The starting design is a 112-residue nanobody that sits mainly against the C-terminal end of its target, a SAP domain-containing protein from Flavobacteriaceae. All structures and outcomes here are computed, and none has been confirmed by experiment.

Target sequence: MNKVYKYQTDFDQIKNICNCPQSEYFEYSEKESFRFVFSDNAHPNNFLPPAKINPKRFLSKSELERCEALGLSMYGKKSGAIDKFNDLIATFKNFKKVIGTHIAIGIIEKEDGHITDEDEITHFDMYEFKDIDLSKKFNIIEEL

Starting binder sequence: EVQLVESGGGLVQAGGSLRLSCVASGIDISKVDMAWYRQPPGNERDWVATISNEKPYYADSVKGRFTVSRDNAKNTLYLQMNSLEPEDTATYYCWDNYNQIWGQGTLVTVSS

This is the structural model for those sequences.
């Protein structure tokens, strides 16, 4: 059975790279995950990837950047999310207004989508399958 | 049908205490994450506290003053609010994130 991504139409427009979204995904069953969110649970940007929040920003970007911008940024550990936040706020004073004011925790499952491997600060990208609503799986646990 | 009904709000003097209750029906609150939010007059709804996997979490502004807990036998979520300040004046809402259901809210007014 073919897995259909939530943003499959957007991925279909990225024609020149053969791994969008990643042709080799990191296998998992369940994964505790952390994401930046705004305190309003209904905030439309809480579970939208950058390319859906601001599609025109990515028209001039490389196909790889456009592909990555269709993923949801997440962290495998809260400490990794906090480290990234501190680095970004040191560079961009108004970062909270752009990406979030709180950290939410959730457990994603293999039926929710595909993920990339974690980097050194436990960042990974999540590519939701069609009909998945990750907002139902995440709850705020910390104010930034 | 999931329903959440808050109660226990009212008028209280600064420094006082209140305990809010959220009675749930149609869901077993021991098996889902639950939260309290508040909406100050003329402002957006703000996160107050979460209980997830038996562990409580709090917004910085209420740490040490508020305690979230639950009574599984009564299917009820509680928010114990101590050392209340005028800035705590808000309508308080119980939230079930899995079903994405708000309660109707209970008003807390803290006077100086």
């Amino acid at each position: 059975m073919n897995k259909v991504y939530k943003y499959q139409t957007d991925f279909d427009q990225i024609k020149n790279i053969c791994n969008c979204p990643q042709s080799e995904y990191f296998e998992y069953s369940e994964k505790e995950s952390f994401r930046f969110v705004f305190s309003d649970n209904a905030h439309p940007n809480n579970f939208l990837p950058p390319a859906k929040i601001n599609p025109k920003r990515f028209l001039s970007k490389s196909e790889l950047e456009r592909c990555e911008a269709l993923g949801l940024s997440m962290y495998g550990k809260k400490s990794g999310a906090i480290d990234k936040f501190n680095d970004l706020i040191a560079t961009f004073k108004n970062f909270k207004k752009v990406i979030g004011t709180h950290i939410a925790i959730g457990i994603i499952e293999k039926e929710d989508g595909h993920i990339t491997d974690e980097d050194e600060i436990t960042h990974f990208d999540m590519y939701e399958f069609k009909d998945i609503d990750l907002s139902k799986k995440f709850n705020i646990i910390e104010e930034l | 049908e999931v329903q959440l009904v808050e109660s226990g709000g009212g008028l209280v003097q600064a420094g006082g205490s209140l305990r809010l209750s959220c009675v749930a029906s149609g869901i077993d609150i021991s098996k889902v994450d639950m939260a309290w939010y508040r909406q100050p007059p003329g402002n957006e709804r703000d996160w107050v506290a979460t209980i997830s996997n038996e562990k409580p979490y709090y917004a910085d502004s209420v740490k040490g003053r508020f305690t979230v807990s639950r009574d599984n036998a009564k299917n009820t979520l509680y928010l114990q609010m101590n050392s209340l300040e005028p800035e705590d004046t808000a309508t308080y809402y119980c939230w079930d994130n899995y079903n994405q259901i708000w309660g109707q809210g209970t008003l807390v007014t803290v006077s100086s």

Numbering is sequential along each chain and follows no antibody scheme. From the binder's framework, Trp47 lies against target His102, Ile140, Ile141 and Glu142, Tyr37 hydrogen-bonds to target Asn41, and the backbone of Asp60 bonds to target Glu143. Binder Asp33 in CDR1 and Thr50 and Tyr57 in CDR2 meet the target strand from Asn139 to Ile141. In CDR3, Trp95 rests on target Asn41, while Asn97 and Gln100 reach the helical turn around target Ser135 and Lys136.

Problem: Binder Tyr98, in CDR3, only grazes target Lys136. Is the Tyr98Ser mutant predicted to bind worse than the starting design?

Solution: No, it is predicted to bind better, and it becomes the current lead. Serine also just grazes Lys136, but neighbouring binder Asn97 gains a hydrogen bond to target Asn139. Removing a bulky, little-used ring may let the loop settle more favourably.

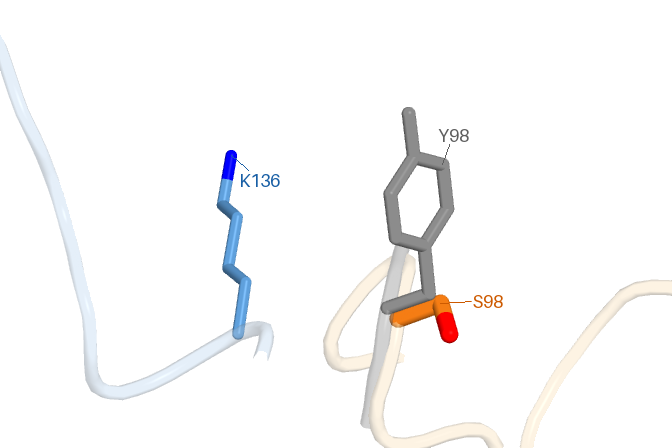
Tyr98Ser beside target Lys136, with the old side chain in gray, the new one in orange and the target in blue. Dashes in these pictures mark polar contacts in a single prediction; a bond that most other predictions lack is treated as absent in the text.

Problem: Binder Ser52, in CDR2, makes marginal contact with target Asn139. Would dropping Ser52Ile from the panel mean missing a better binder?

Solution: Yes, keep it; predicted binding improves, and it joins Tyr98Ser in the current lead. Isoleucine lightly brushes target Ile105, Asn139 and Ile141. Elsewhere, binder Asp46 and the backbone of binder Trp47 gain hydrogen bonds to target Ser39, though Asp46 also nears the like-charged target Glu143. A nonpolar side chain plausibly suits the two target isoleucines, and a small shift in seating may contribute.

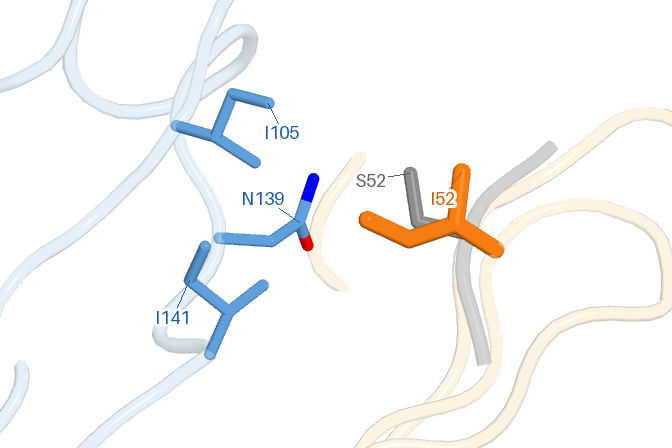
Ser52Ile with target Ile105, Asn139 and Ile141.

Problem: Binder Asn97 hydrogen-bonds to the backbone of target Ser135, Lys136 and Phe138, and both bonds to and rests against target Asn139. What is the verdict on Asn97Val: tighter, looser or the same?

Solution: Far looser, by prediction, so the lead stands. The mutant cannot be placed on the target with confidence. Valine's side chain forms no hydrogen bonds, so it probably forfeits the network made by the amide.

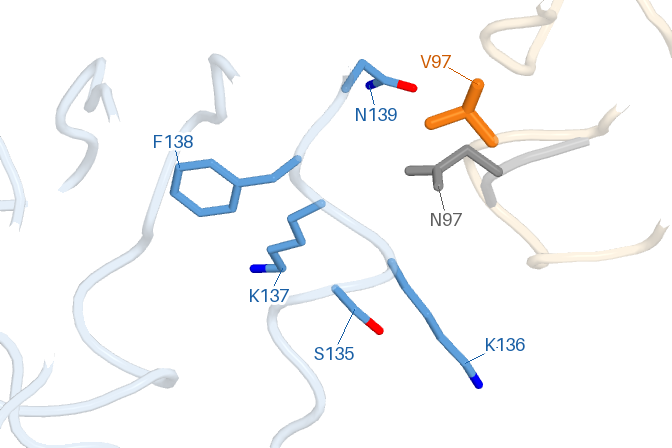
Asn97Val laid onto the lead's pose, with target Ser135 through Asn139.

Problem: Binder Trp95 leans on target Asn41. Is Trp95Phe likely to harm binding?

Solution: No, it is predicted to be about neutral, and the lead keeps tryptophan. Phenylalanine still covers Asn41. Binder Tyr37 loses its contacts with that residue while binder Gln100 gains a hydrogen bond to it. Binder Ile52 also settles against target Asn139, and binder Asn97 loses its bond to target Lys136. A smaller aromatic ring seems sufficient, with gains perhaps offsetting losses.

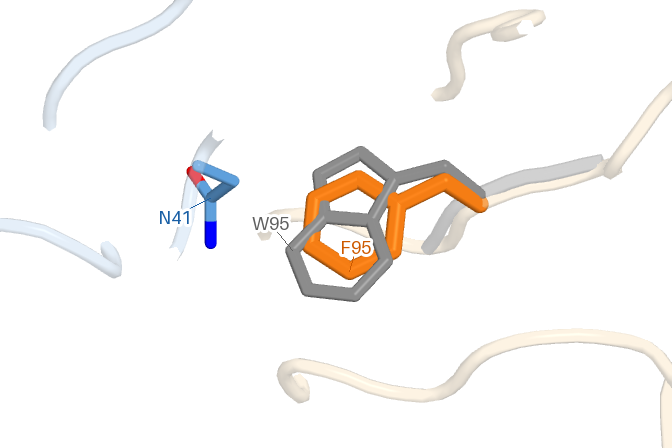
Trp95Phe beside target Asn41.

Problem: Binder Thr50 hydrogen-bonds to the backbone of target Ile140. Does Thr50Met make a worse binder than the current lead?

Solution: Yes, it is predicted to bind far worse and is set aside. No reliable bound arrangement emerges. Methionine lacks the hydroxyl and is longer, so it likely gives up the bond and may crowd the target strand.

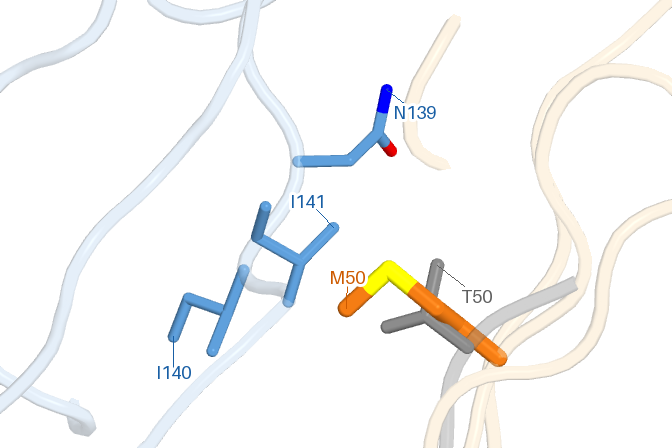
Thr50Met laid onto the lead's pose, with target Asn139, Ile140 and Ile141.

Problem: Binder Tyr57 lies against target Ile141. If Tyr57Lys were left off the panel, would a better binder be missed?

Solution: No, drop it; predicted binding declines sharply. Lysine still reaches Ile141, but binder Tyr37 loses its bond to target Asn41, and binder Trp47 loses a contact that the lead makes with target Glu143. A flexible, charged chain is probably a poor substitute for a broad ring over this nonpolar residue.

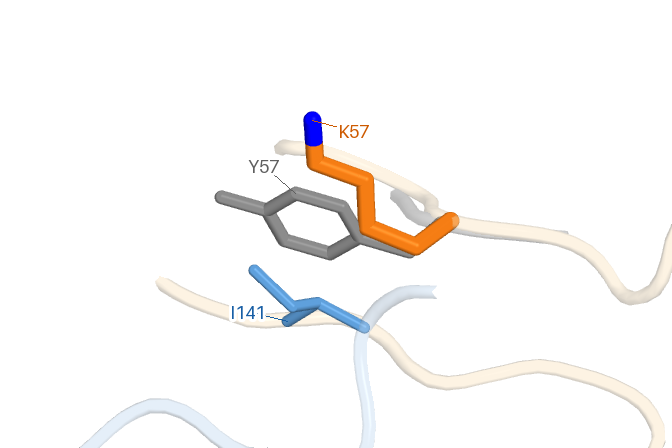
Tyr57Lys beside target Ile141.

Problem: Binder Ala59, in CDR2, scarcely reaches target Glu143. Does Ala59Tyr give tighter, looser or unchanged binding?

Solution: Looser, as modelled, and alanine stays. Tyrosine now presses against Glu143, while binder Trp47 loses contact with that glutamate and binder Asp46 is no longer near it. The added bulk may disturb the framework's fit by more than its new contact repays.

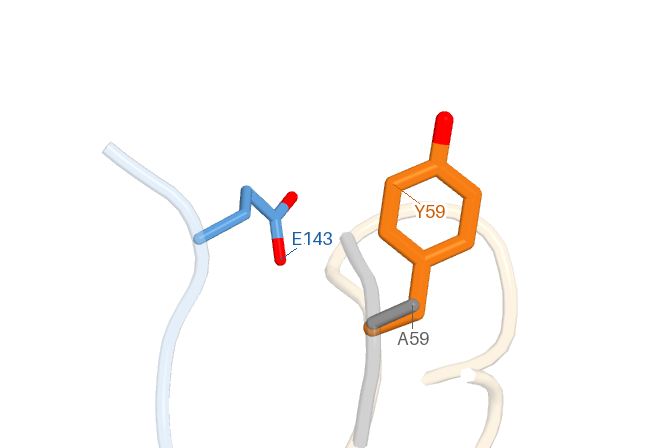
Ala59Tyr beside target Glu143.

Problem: Binder Asp33 sits against target Asn139 and hydrogen-bonds to it. Is Asp33Arg likely to be harmful?

Solution: Yes, it is predicted to be very harmful and is not kept. Arginine retains both interactions with Asn139, lies along target Lys137, and bonds to the backbone of target Lys136 and Lys137, while binder Trp47 loses target Glu143. These richer local contacts do not explain the decline. One possibility is that a long, positive side chain is costly beside two lysines.

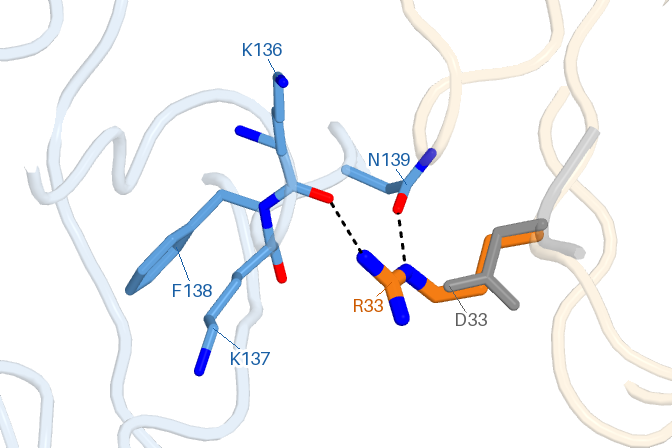
Asp33Arg with target Lys136, Lys137, Phe138 and Asn139.

Problem: Tyr57Met replaces the binder's ring over target Ile141 with a flexible nonpolar chain. Is this mutant a worse binder than the current lead?

Solution: Yes, its computed binding is far worse, so tyrosine stays. Methionine touches Ile141, yet binder Tyr37 again loses its bond to target Asn41, and binder Trp47 its contact with target Glu143. Since an uncharged chain fares as lysine does, the ring's shape and rigidity seem to matter beyond simple hydrophobicity.

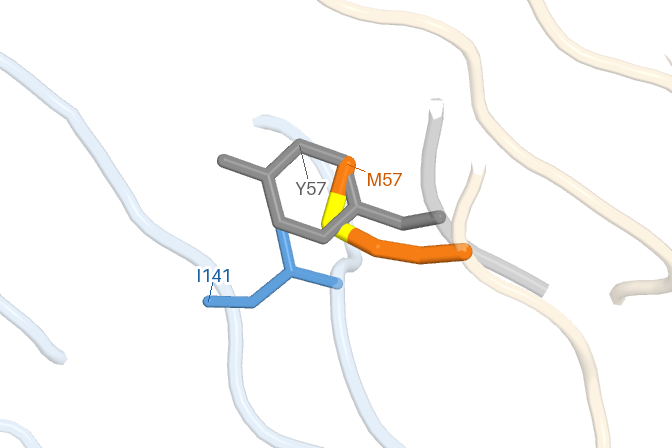
Tyr57Met beside target Ile141.

Problem: Trp95Ser puts a small polar side chain where the binder's indole ring covers target Asn41. Would discarding it mean losing a better binder?

Solution: No, discard it; predicted binding falls steeply. The modelled complex is too uncertain to read contacts from. Given that phenylalanine is tolerated, this position probably needs a large, flat surface that serine cannot supply.

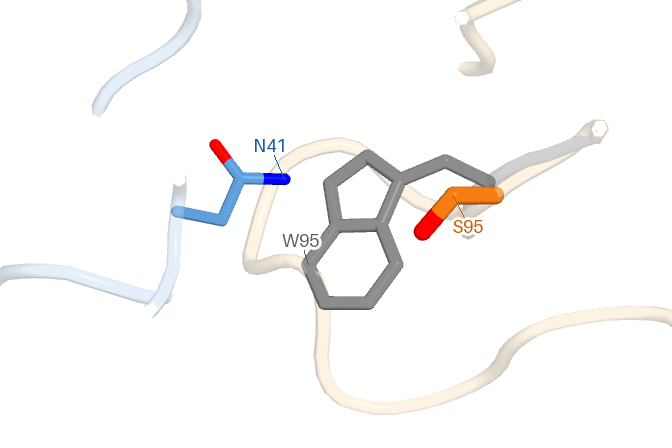
Trp95Ser laid onto the lead's pose, beside target Asn41.

Problem: Binder Asn97 ties CDR3 to the target backbone at Ser135, Lys136 and Phe138, and to target Asn139. Is binding tighter, looser or the same with Asn97Trp?

Solution: Much looser in the prediction, leaving the lead unchanged. Tryptophan spreads over target Asn41, Asn139 and Ile140 and hydrogen-bonds to Asn139, but the backbone bonds are gone. Extra surface apparently cannot replace well-aligned polar contacts.

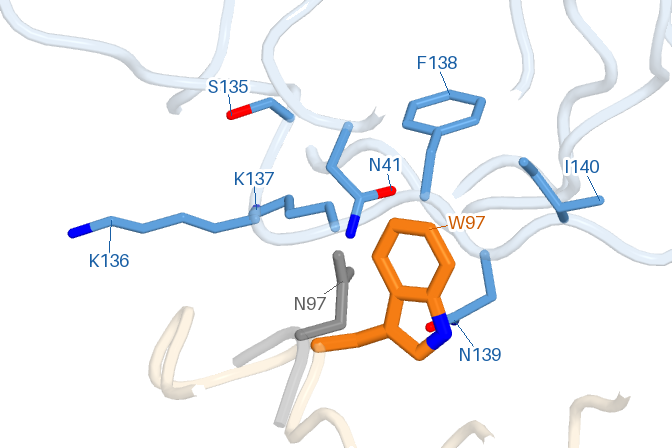
Asn97Trp with target Asn41 and Ser135 through Ile140.

Problem: Tyr57Gln exchanges the binder's aromatic contact with target Ile141 for a polar amide. Is it likely to hurt binding?

Solution: Yes, a large loss is predicted, and the mutation is not carried forward. No trustworthy placement is found. Glutamine, like lysine and methionine, lacks a ring, which strengthens the inference that Ile141 favours an aromatic partner here.

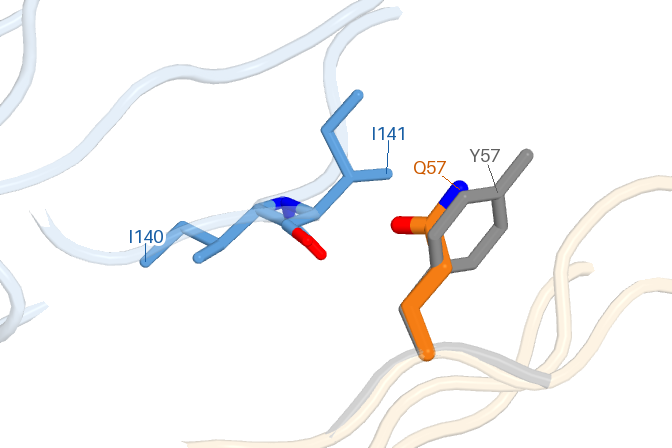
Tyr57Gln laid onto the lead's pose, with target Ile140 and Ile141.

Problem: Binder Asp33 bonds to target Asn139, and Asp33Asn keeps its shape while removing its charge. Does this mutant bind worse than the current lead?

Solution: Yes, it is predicted to bind worse, so aspartate stays. Asparagine preserves the contacts with Asn139, but binder Asp46 loses its bond to target Ser39 and its closeness to target Glu143. Neutralising position 33 costs less than introducing arginine, which suggests that negative charge helps, perhaps through the nearby target lysines.

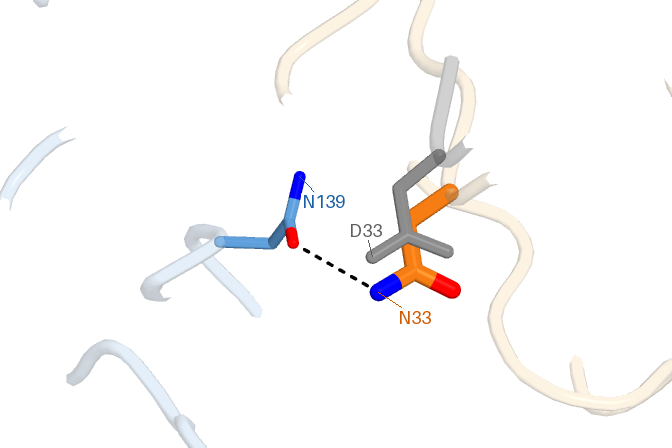
Asp33Asn beside target Asn139.

Problem: Asn97Asp turns the binder amide that bonds to the target's backbone and Asn139 into a carboxylate. Would skipping it mean overlooking a better binder?

Solution: No, skip it; modelled binding is far weaker, with no dependable pose to inspect. Aspartate is nearly the same size, but its charged side chain cannot donate hydrogen bonds. The target's backbone carbonyls likely require a donor.

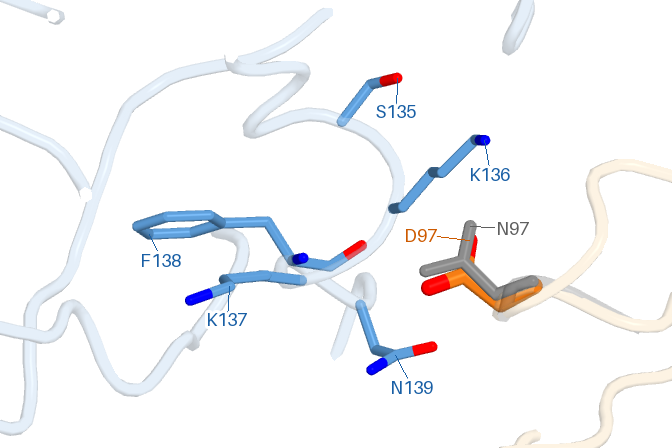
Asn97Asp laid onto the lead's pose, with target Ser135 through Asn139.

Problem: Binder Ser98 has only a glancing contact with target Lys136. What is the verdict on Ser98Asn: tighter, looser or the same?

Solution: About the same, by prediction, and the lead keeps serine. Asparagine touches Lys136 just as lightly. This peripheral position seems to accept either small polar residue.

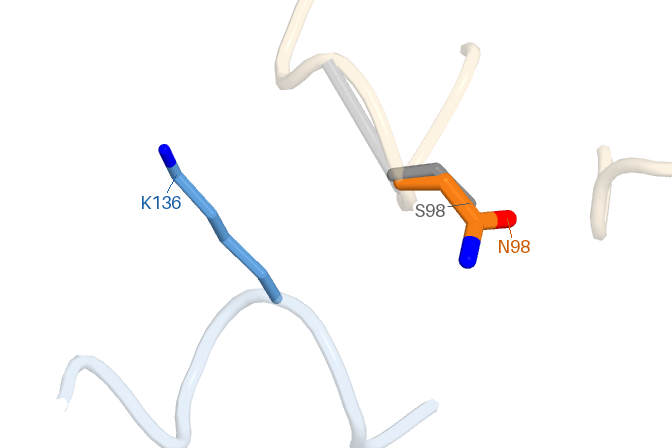
Ser98Asn beside target Lys136.

Problem: Asn97Tyr puts a phenol in place of the binder amide that bonds to target Ser135, Lys136, Phe138 and Asn139. Is it likely to harm binding?

Solution: Yes, the predicted harm is large, and asparagine stays. Tyrosine rests on Asn139 and bonds to the backbone of target Ile140, but the original hydrogen bonds vanish and binder Trp47 loses target Glu143. Its hydroxyl probably lies too far out to stand in for the short amide.

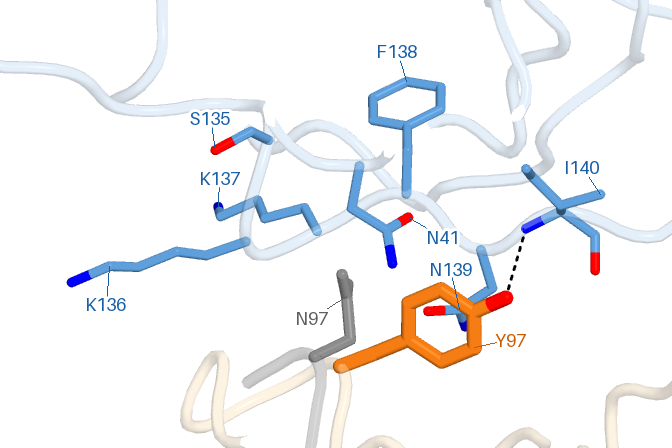
Asn97Tyr with target Asn41 and Ser135 through Ile140.

The best design overall is Ser52Ile/Tyr98Ser. It is predicted to bind far better than the starting design, and its interface is modelled with moderate confidence.

Final binder sequence: EVQLVESGGGLVQAGGSLRLSCVASGIDISKVDMAWYRQPPGNERDWVATIINEKPYYADSVKGRFTVSRDNAKNTLYLQMNSLEPEDTATYYCWDNSNQIWGQGTLVTVSS

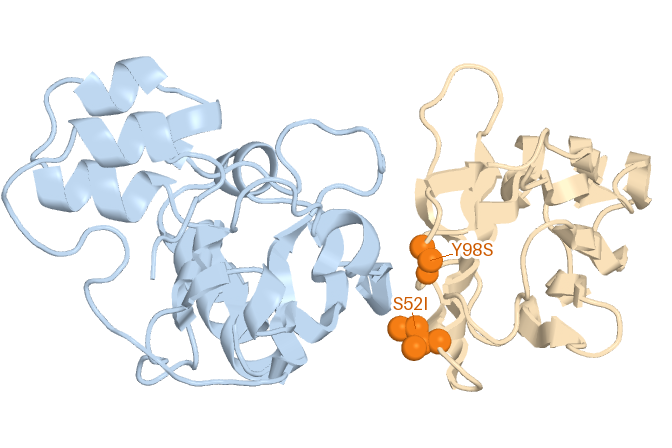
The whole final complex, with the target in pale blue, the binder in pale orange and the Ser52Ile/Tyr98Ser side chains as orange spheres.

For this target, the predictions favour short polar side chains that hydrogen-bond along the stretch from target Ser135 to Ile140: asparagine at binder position 97, threonine at 50 and negatively charged aspartate at 33. Around them they favour aromatic rings, with binder Tyr57 on target Ile141 and tryptophan or phenylalanine at binder position 95 on target Asn41. Binder Trp47 also makes broad contact, though no mutant tests it. At the binder's margins, nonpolar isoleucine is preferred at 52 and a small polar residue at 98.

The predictions argue against replacing the binder's amide at 97, removing the rings at 57 or 95, neutralising or reversing the charge at 33, and adding bulk at 50 or 59. New contacts from a larger side chain are not enough to improve predicted binding when they come at the expense of this core.